Interviewer: The target is a phage protein from Slashvirus, possibly one domain of it: MRMINMKTIIDTIKEETKTFIAVNGHKPDTVALGAIQRQAIKEYLKTCTFTSDKMLESNVICGLKIVEAITPDQVSVYKELW

The starting antibody Fv is: VH: EVKLHQSGAELVNPGASVKISCKAPGYTSTDFKMEWVKQRPGHGLEWIGEIYLKNGNTNYNEKFKDKATFTADTSSNTAYMQLSSLTSDDSAVYYCAKSPESYWGQGTTVTVSS VL: DIELTQSPSSMYASLGERVTITCKASQDVFNFLNWFQQKPGKSPKTLIYHARLLDDGVPSRFSGSGSGQDYSLIISSLEFEDMGIYYCLQPFDGPATFGGGTKLELK

The two are predicted to dock like this:
Amino acid sequence: MRMINMKTIIDTIKEETKTFIAVNGHKPDTVALGAIQRQAIKEYLKTCTFTSDKMLESNVICGLKIVEAITPDQVSVYKELW
Amino acid sequence: EVKLHQSGAELVNPGASVKISCKAPGYTSTDFKMEWVKQRPGHGLEWIGEIYLKNGNTNYNEKFKDKATFTADTSSNTAYMQLSSLTSDDSAVYYCAKSPESYWGQGTTVTVSS
Amino acid sequence: DIELTQSPSSMYASLGERVTITCKASQDVFNFLNWFQQKPGKSPKTLIYHARLLDDGVPSRFSGSGSGQDYSLIISSLEFEDMGIYYCLQPFDGPATFGGGTKLELK
């Protein structure tokens, strides 16, 4: 199983968010994450100290709603309409 | 509310060892971690480390890796922390806490005589 | 190690008052910040996970806010049972670390 660490995922999301804001003039609300990133987040939350069931079931990272991306290593931010 | 039960207070001599137990009564799963925390007046709270009861895997704070040793008895859902080579700096209240759901034990006071 | 600095170290407040306690991290903890309460003579009790998620059974007058390095615990209307010491905790990176605590006393 190939693992990418949580800090790398967060840094990628922050960079994509920064680019999104620069291009669009407003913040995103959603991040599409590939299976690699979603698995890495799940593994991190299982090993994180002082966890809760609510944290383990969270569908938010960096203030963005997580949606599933088809491409296994995708990290893309956007704003959902309406 | 689930509560963890810790072993009683210890008064010990310098250089000795002590073993603190922490039991999760009424909880039948071993799929949880037991966290260990040290509390001293004036030094706040310090995370010592954790043990995953299901497989015995441990993770220690580097500060405590030569001081604390964790073990577990999965048949009784009991975690143990042994503190070795005790000095006055080890005098503290020690807590266990279950993760997930962060239920805390009542604390065990260890007093190392000077 | 990530340092957590709580403010104030102690305070007095009146029943019904809004209370705010802050926790500043030495680096971004990405909302991985928990709050817990320790009443006198009692074991700790977790209030909030992940900056904002109330634990089951915690009264709704408790809330959490913040992001990045700056986090707050808010009690909207102080009750007598809320006296004690409040701690923040980051489980994000390195060893888990705790704030120095904030003692809350009734005026």
């Amino acid at each position: 199983m190939r693992m990418i660490n949580m800090k790398t995922i967060i840094d990628t999301i922050k960079e994509e968010t920064k680019t999104f804001i620069a291009v669009n003039g407003h913040k995103p609300d959603t991040v599409a994450l590939g299976a690699i990133q979603r698995q890495a987040i799940k593994e991190y939350l299982k090993t994180c100290t002082f966890t809760s069931d609510k944290m383990l079931e969270s569908n938010v990272i960096c203030g963005l709603k997580i949606v599933e991306a088809i491409t296994p290593d995708q990290v893309s931010v956007y704003k959902e309409l309406w | 509310e689930v509560k963890l039960h810790q072993s009683g207070a210890e008064l010990v001599n310098p250089g000795a060892s002590v073993k603190i137990s922490c039991k999760a009564p009424g909880y039948t799963s071993t799929d949880f971690k037991m966290e260990w925390v040290k509390q001293r007046p004036g030094h706040g709270l310090e995370w010592i480390g954790e043990i995953y009861l299901k497989n015995g895997n441990t993770n220690y704070n580097e500060k405590f890796k030569d001081k604390a040793t964790f073990t577990a008895d999965t048949s009784s859902n009991t975690a143990y922390m042994q503190l070795s080579s005790l000095t006055s700096d080890d005098s503290a209240v020690y807590y266990c806490a279950k993760s997930p759901e962060s239920y805390w034990g009542q604390g065990t006071t260890v007093t190392v005589s000077s | 190690d990530i340092e957590l600095t709580q403010s104030p170290s102690s305070m007095y407040a009146s029943l019904g008052e809004r209370v705010t306690i802050t926790c500043k991290a030495s680096q971004d903890v990405f909302n991985f910040l928990n709050w817990f309460q320790q009443k006198p003579g009692k074991s700790p009790k977790t209030l909030i996970y992940h900056a904002r998620l109330l634990d089951d059974g915690v009264p709704s007058r408790f809330s959490g806010s913040g992001s990045g390095q700056d986090y707050s615990l808010i009690i909207s209307s102080l009750e007598f049972e809320d006296m004690g010491i409040y701690y923040c905790l980051q489980p994000f990176d390195g060893p888990a670390t705790f704030g120095g605590g904030t003692k809350l006393e009734l005026k």

Designer: All structures and binding effects here are computed predictions, not measurements.

Interviewer: Numbering each chain sequentially, what does VH E35W + VL D93M do?

Designer: It is predicted to bind much more weakly. VH Glu35 lies against target Thr49 and Phe50, while VL Asp93 has no consistent contact. Tryptophan may crowd the site, but the variant has no reliable pose to show it.

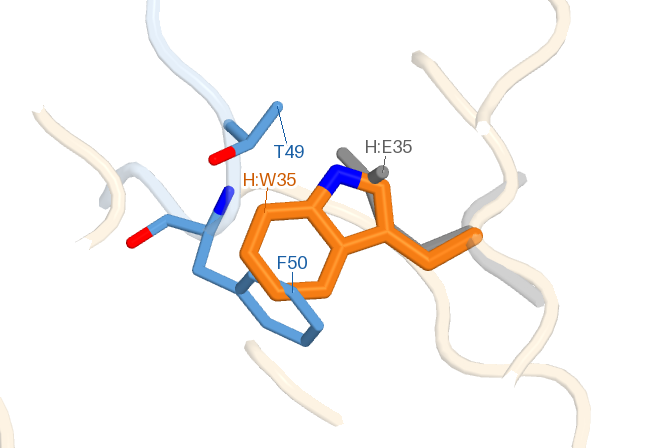
VH E35W overlaid on the earlier pose near target Thr49 and Phe50, with the old side chain gray, the new orange and target residues blue. Each close-up shows one of several predicted models, with close polar atoms joined by dashes; the discussion ignores those that don't recur across predictions.

Interviewer: And VH E101G + VL F30Y + VL Y49Q?

Designer: Predicted affinity is essentially unchanged. VH Gly101 keeps the backbone bond to target Thr51 and removes a negative charge near Asp53. VL Tyr30 adds a hydrogen bond to target Asp11. VL Gln49 trades packing on target Thr51 and Met55 for bonds to Phe50 and Ser52. Gains and losses may cancel.

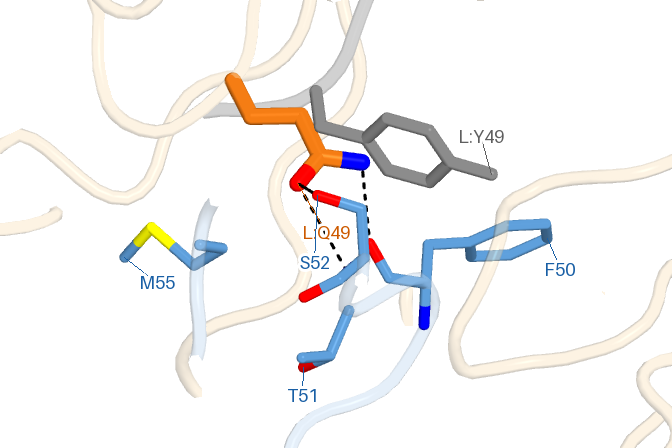
VL Y49Q with target Phe50, Thr51, Ser52 and Met55.

Interviewer: What about VL F30L + VL L54Y + VL A96I?

Designer: They are expected to hurt. Originally, VL Phe30 rests on target Ile10 and Lys14, the VL Leu54 backbone bonds to target Lys54, and VL Ala96 grazes target Thr49. The new pose is too uncertain to identify a cause.

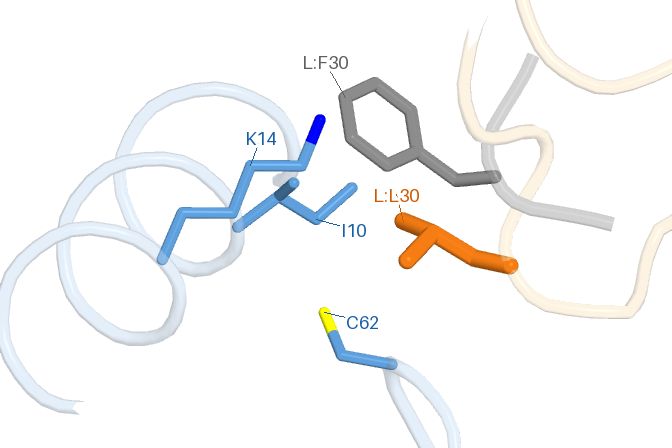
VL F30L with target Ile10, Lys14 and Cys62.

Interviewer: How does VH E101G + VL P91N fare?

Designer: Predicted affinity is much higher, making this the current lead. VH Gly101 again removes the charge near target Asp53. VL Pro91 only packed against target Cys48 and Thr49, whereas asparagine hydrogen-bonds to the Thr49 backbone, something proline cannot do. VH Val37 and VH Ala97 also now meet target Phe50. Neither substitution is tested alone.

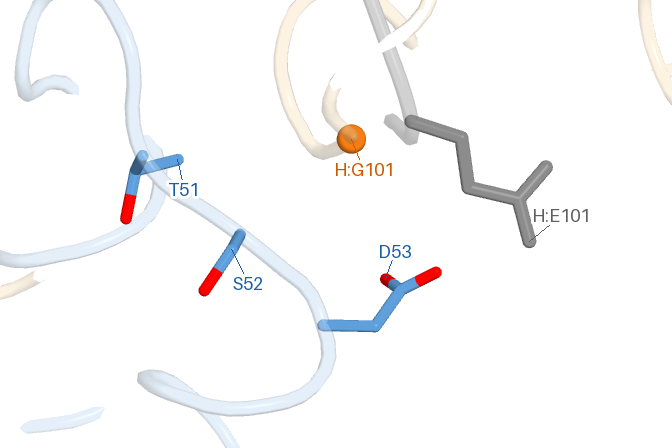
VH E101G with target Thr51, Ser52 and Asp53.

Interviewer: From there, VL N34H + VL N91Q?

Designer: The modelled interface deteriorates sharply. VL His34 touches target Met55 but loses asparagine's bond to the Phe50 backbone. VL Gln91 still bonds to target Thr49 and also reaches Tyr44. Larger side chains may fit this loop less precisely.

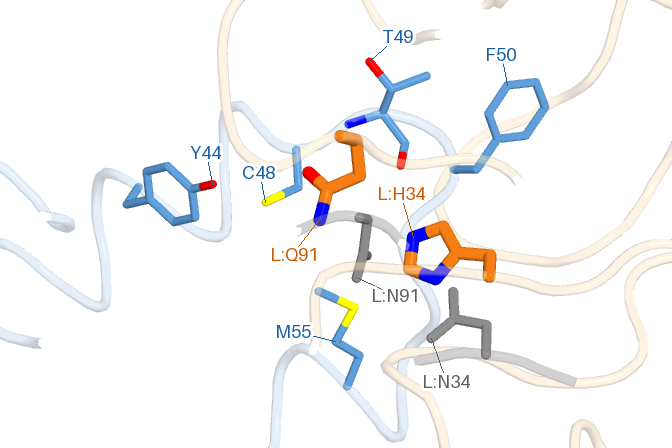
VL N91Q + VL N34H with target Tyr44, Thr49, Phe50 and Met55.

Interviewer: Next, VH P100N + VL D56E?

Designer: The predicted effect is negative. VH Asn100 gives up proline's packing on target Thr51 and Ser52, and VH Gly101 loses its backbone bond. VL Glu56 keeps the charge but loses the salt bridge to target Lys54, suggesting that length matters.

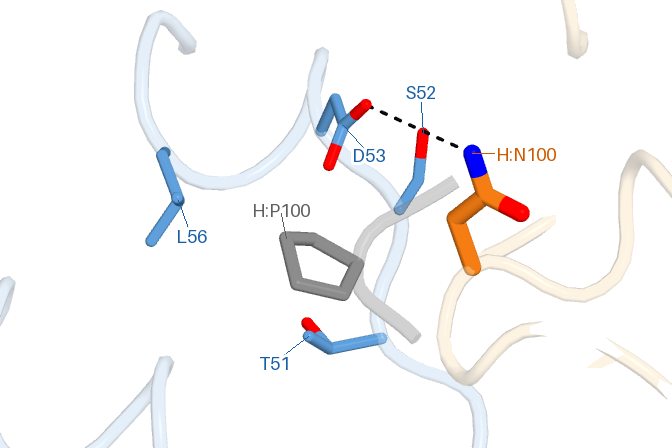
VH P100N with target Thr51, Ser52, Asp53 and Leu56.

Interviewer: What happens with VL Y49R + VL L53A?

Designer: Predicted affinity is far lower. VL Arg49 bonds to the target's Phe50 backbone but loses tyrosine's contact with Thr51, and VH Ser99 loses its own bond to that backbone. VL Ala53 seems too short to replace leucine against target Met55.

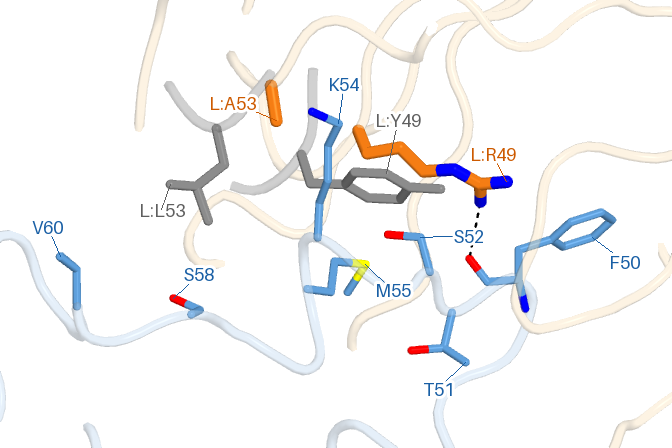
VL Y49R + VL L53A with target Phe50, Thr51, Ser52 and Met55.

Interviewer: And VH K33Y + VL P95S?

Designer: This variant is predicted to bind more tightly and becomes the current lead. VH Tyr33 stays against target Thr47, though lysine's bonds to the Thr47 and Cys48 backbone go. VL Ser95 makes a backbone bond to target Thr49, where proline had no lasting contact. New bonds from VH Ser99 to target Cys48 and VL Asp93 to target Tyr44 may also contribute.

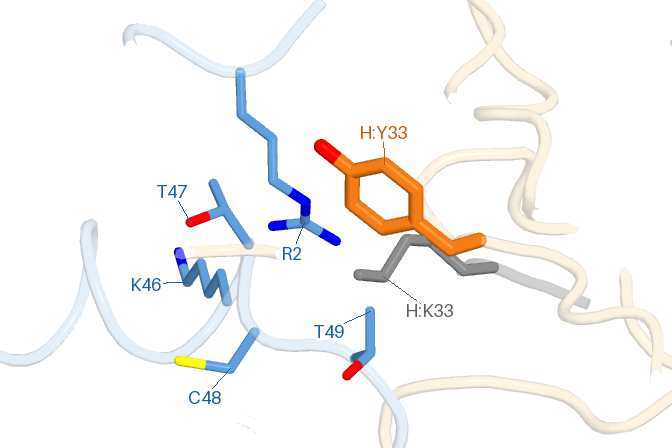
VH K33Y with target Lys46, Thr47 and Cys48.

Interviewer: How about VH S99M + VH P100T?

Designer: They are expected to hurt badly. VH Ser99 bonds to the backbone of target Cys48, Phe50 and Thr51, whereas methionine, lacking a hydroxyl, merely rests on Phe50. VH Thr100 contacts target Asp53 instead of Thr51 and Leu56, and VH Gly101 loses its backbone bond.

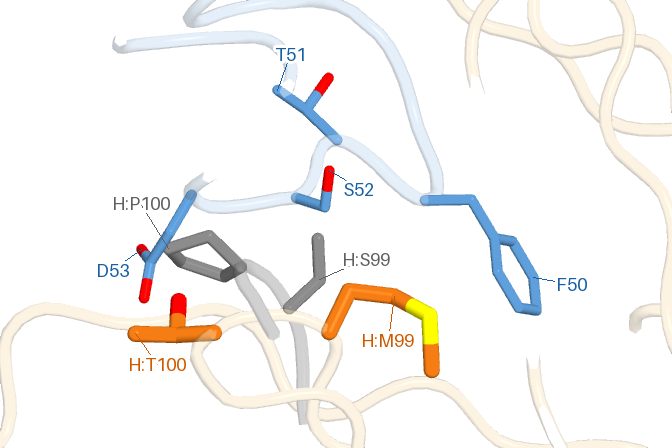
VH S99M + VH P100T with target Phe50 through Asp53, the old binder overlaid on the new pose.

Interviewer: What of VH S29F + VH S99T?

Designer: The predicted effect is about neutral, so neither is kept. VH position 29 has no regular contact either way. VH Thr99 retains a hydroxyl and the bond to target Phe50, losing those to Cys48 and Thr51. New bonds from VH Glu50 to target Thr49 and VH Tyr103 to target Asp53 may compensate.

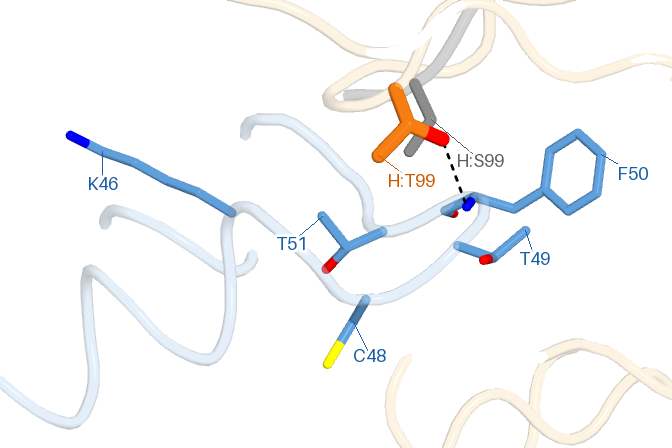
VH S99T with target Cys48 through Thr51.

Interviewer: And VL Y49H + VL G94P?

Designer: Predicted affinity is lower. VL His49 keeps tyrosine's contact with target Ser52, adds a hydrogen bond there and reaches Lys54. VL Pro94, like glycine, only brushes target Thr49. Proline might constrain the loop, but the contacts offer no clear explanation.

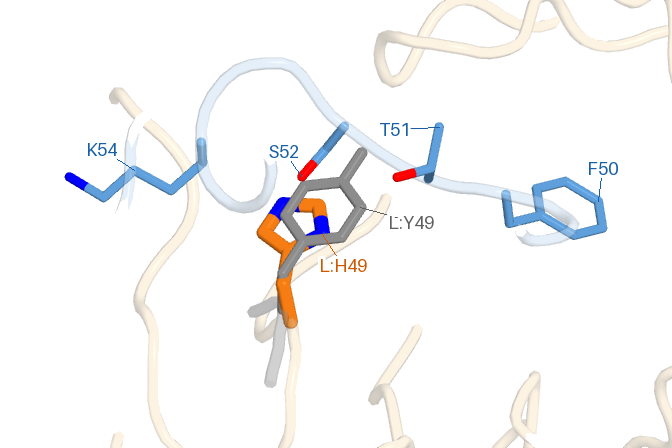
VL Y49H with target Ser52 and Lys54.

Interviewer: What about VH E35W + VL F30W + VL H50M?

Designer: The predicted effect is strongly negative, with no dependable pose. In the current lead, VL Phe30 meets target Lys14 and Cys62, while VL His50 lies on target Met55 and bonds to the Cys62 backbone. Both variants with VH Trp35 fare poorly, hinting at crowding near target Thr49 and Phe50.

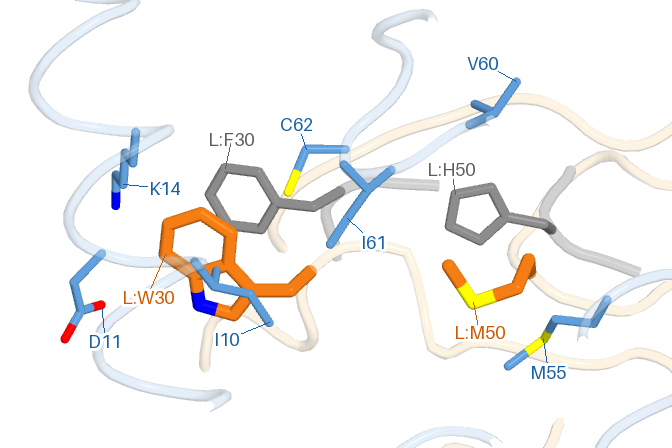
VL F30W + VL H50M with target Lys14, Met55 and Cys62.

Interviewer: Then VH S99T + VL D55E + VL F92L?

Designer: The modelled interface improves, and this becomes the current lead. VL Glu55 bonds to target Ser52, which the shorter aspartate did not hold. VL Leu92 keeps target Lys14 but releases Ile10. VH Thr99 again bonds only to target Phe50. Its earlier neutral showing suggests the VL substitutions matter, without separating them.

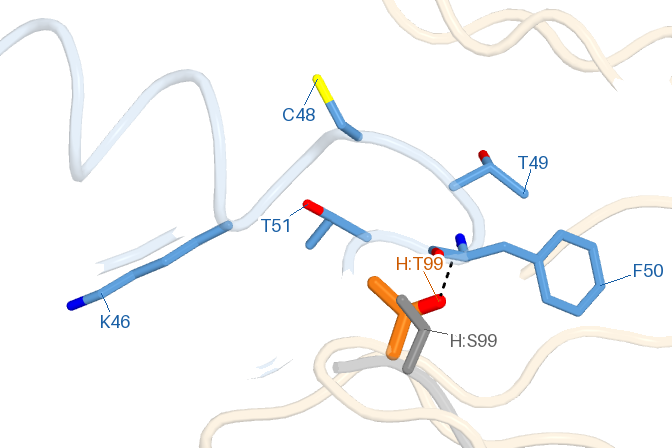
VH S99T with target Cys48 through Thr51.

Interviewer: How does VL E55S + VL D93G compare?

Designer: It is predicted to bind far more weakly. VL Ser55 cannot maintain the bond to target Ser52. VL Gly93 keeps a backbone bond to target Tyr44 but loses aspartate's side-chain bond there and its salt bridge to Lys14. These losses apparently outweigh removing a like charge near target Asp11.

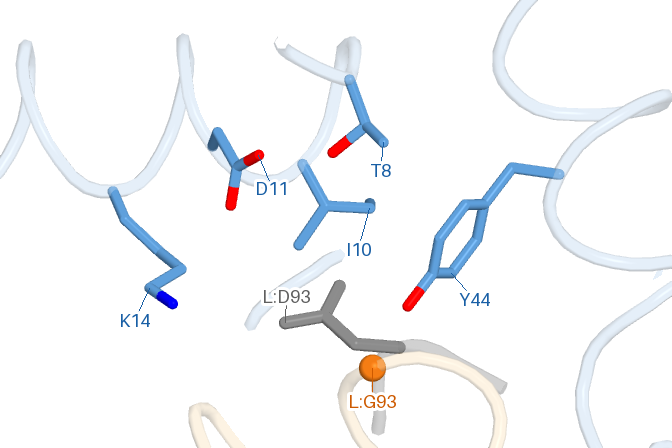
VL D93G with target Asp11, Lys14 and Tyr44.

Interviewer: And VH A97V + VH G101K + VL L92F?

Designer: Predicted affinity is much lower. VH Val97 still touches target Phe50, and VL Phe92 contacts target Ile10 instead of Lys14. VH Lys101 loses the backbone bond to target Thr51 and forms no salt bridge with Asp53. VH Thr99 also loses its bond, so added bulk may displace the loop.

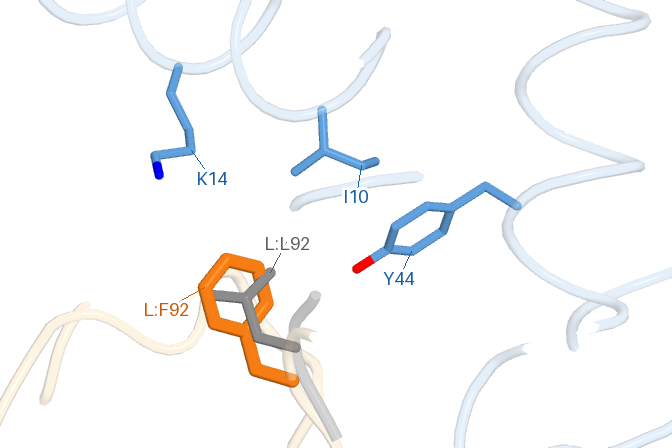
VL L92F with target Ile10, Lys14 and Tyr44.

Interviewer: What does VH A97M + VH P100K + VL H50I do?

Designer: The modelled interface deteriorates greatly. VH Met97 stays on target Phe50. VH Lys100 leaves target Leu56 and takes over the backbone bond to Thr51, while VH Thr99 loses its bond. VL Ile50 retains target Met55 but loses Ile61 and, having no polar side chain, the bond to Cys62.

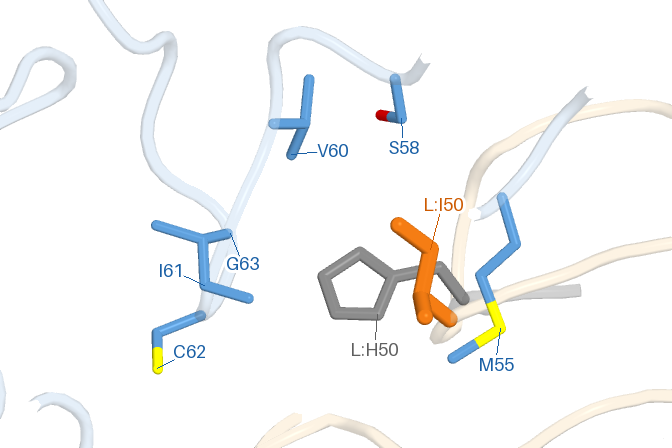
VL H50I with target Met55, Ile61 and Cys62.

Interviewer: And VH G101S + VL L54F + VL L92F?

Designer: They are expected to hurt. VH Ser101 preserves the bond to target Thr51, VL position 54 still only skims target Lys54, and VL Phe92 adds target Ile10. These contacts explain little, though the VH Glu50 and VH Tyr103 hydrogen bonds disappear.

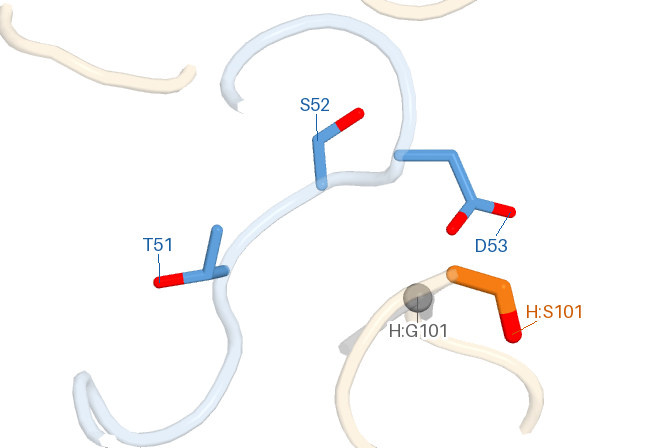
VH G101S with target Thr51, Ser52 and Asp53.

Interviewer: Which design comes out best overall?

Designer: The one carrying VH K33Y + S99T + E101G and VL D55E + P91N + F92L + P95S. It is predicted to bind much more tightly than the start, with a confidently modelled interface: VH: EVKLHQSGAELVNPGASVKISCKAPGYTSTDFYMEWVKQRPGHGLEWIGEIYLKNGNTNYNEKFKDKATFTADTSSNTAYMQLSSLTSDDSAVYYCAKTPGSYWGQGTTVTVSS VL: DIELTQSPSSMYASLGERVTITCKASQDVFNFLNWFQQKPGKSPKTLIYHARLLEDGVPSRFSGSGSGQDYSLIISSLEFEDMGIYYCLQNLDGSATFGGGTKLELK

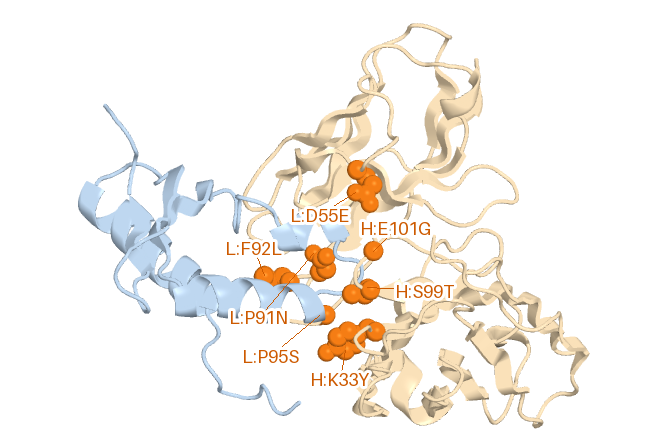
The final complex, with the target pale blue, the binder pale orange and substituted side chains as orange spheres.

Interviewer: What does this target want from a binder?

Designer: The predictions favor a close fit around its loop from Cys48 to Ser52. Target Phe50 sits among the nonpolar VH Val37, Ala97 and Trp104 and VL Phe36, Leu89 and Phe98. The loop's backbone is held by compact polar side chains, VL Asn34, VL Asn91 and serine or threonine at VH 99, and by the backbone of VH Gly101.

Around that core, they favor acids at VL 55, 56 and 93, facing target Ser52, Lys54 and Lys14 respectively. They also favor VL Tyr49 and VL His50 against target Met55, with the histidine bonding to Cys62.

They disfavor bulk at VH 35, 97 and 99, replacing VH Pro100, and giving up backbone hydrogen bonds in the core. Every variant combines substitutions, so these single-position preferences remain inferences.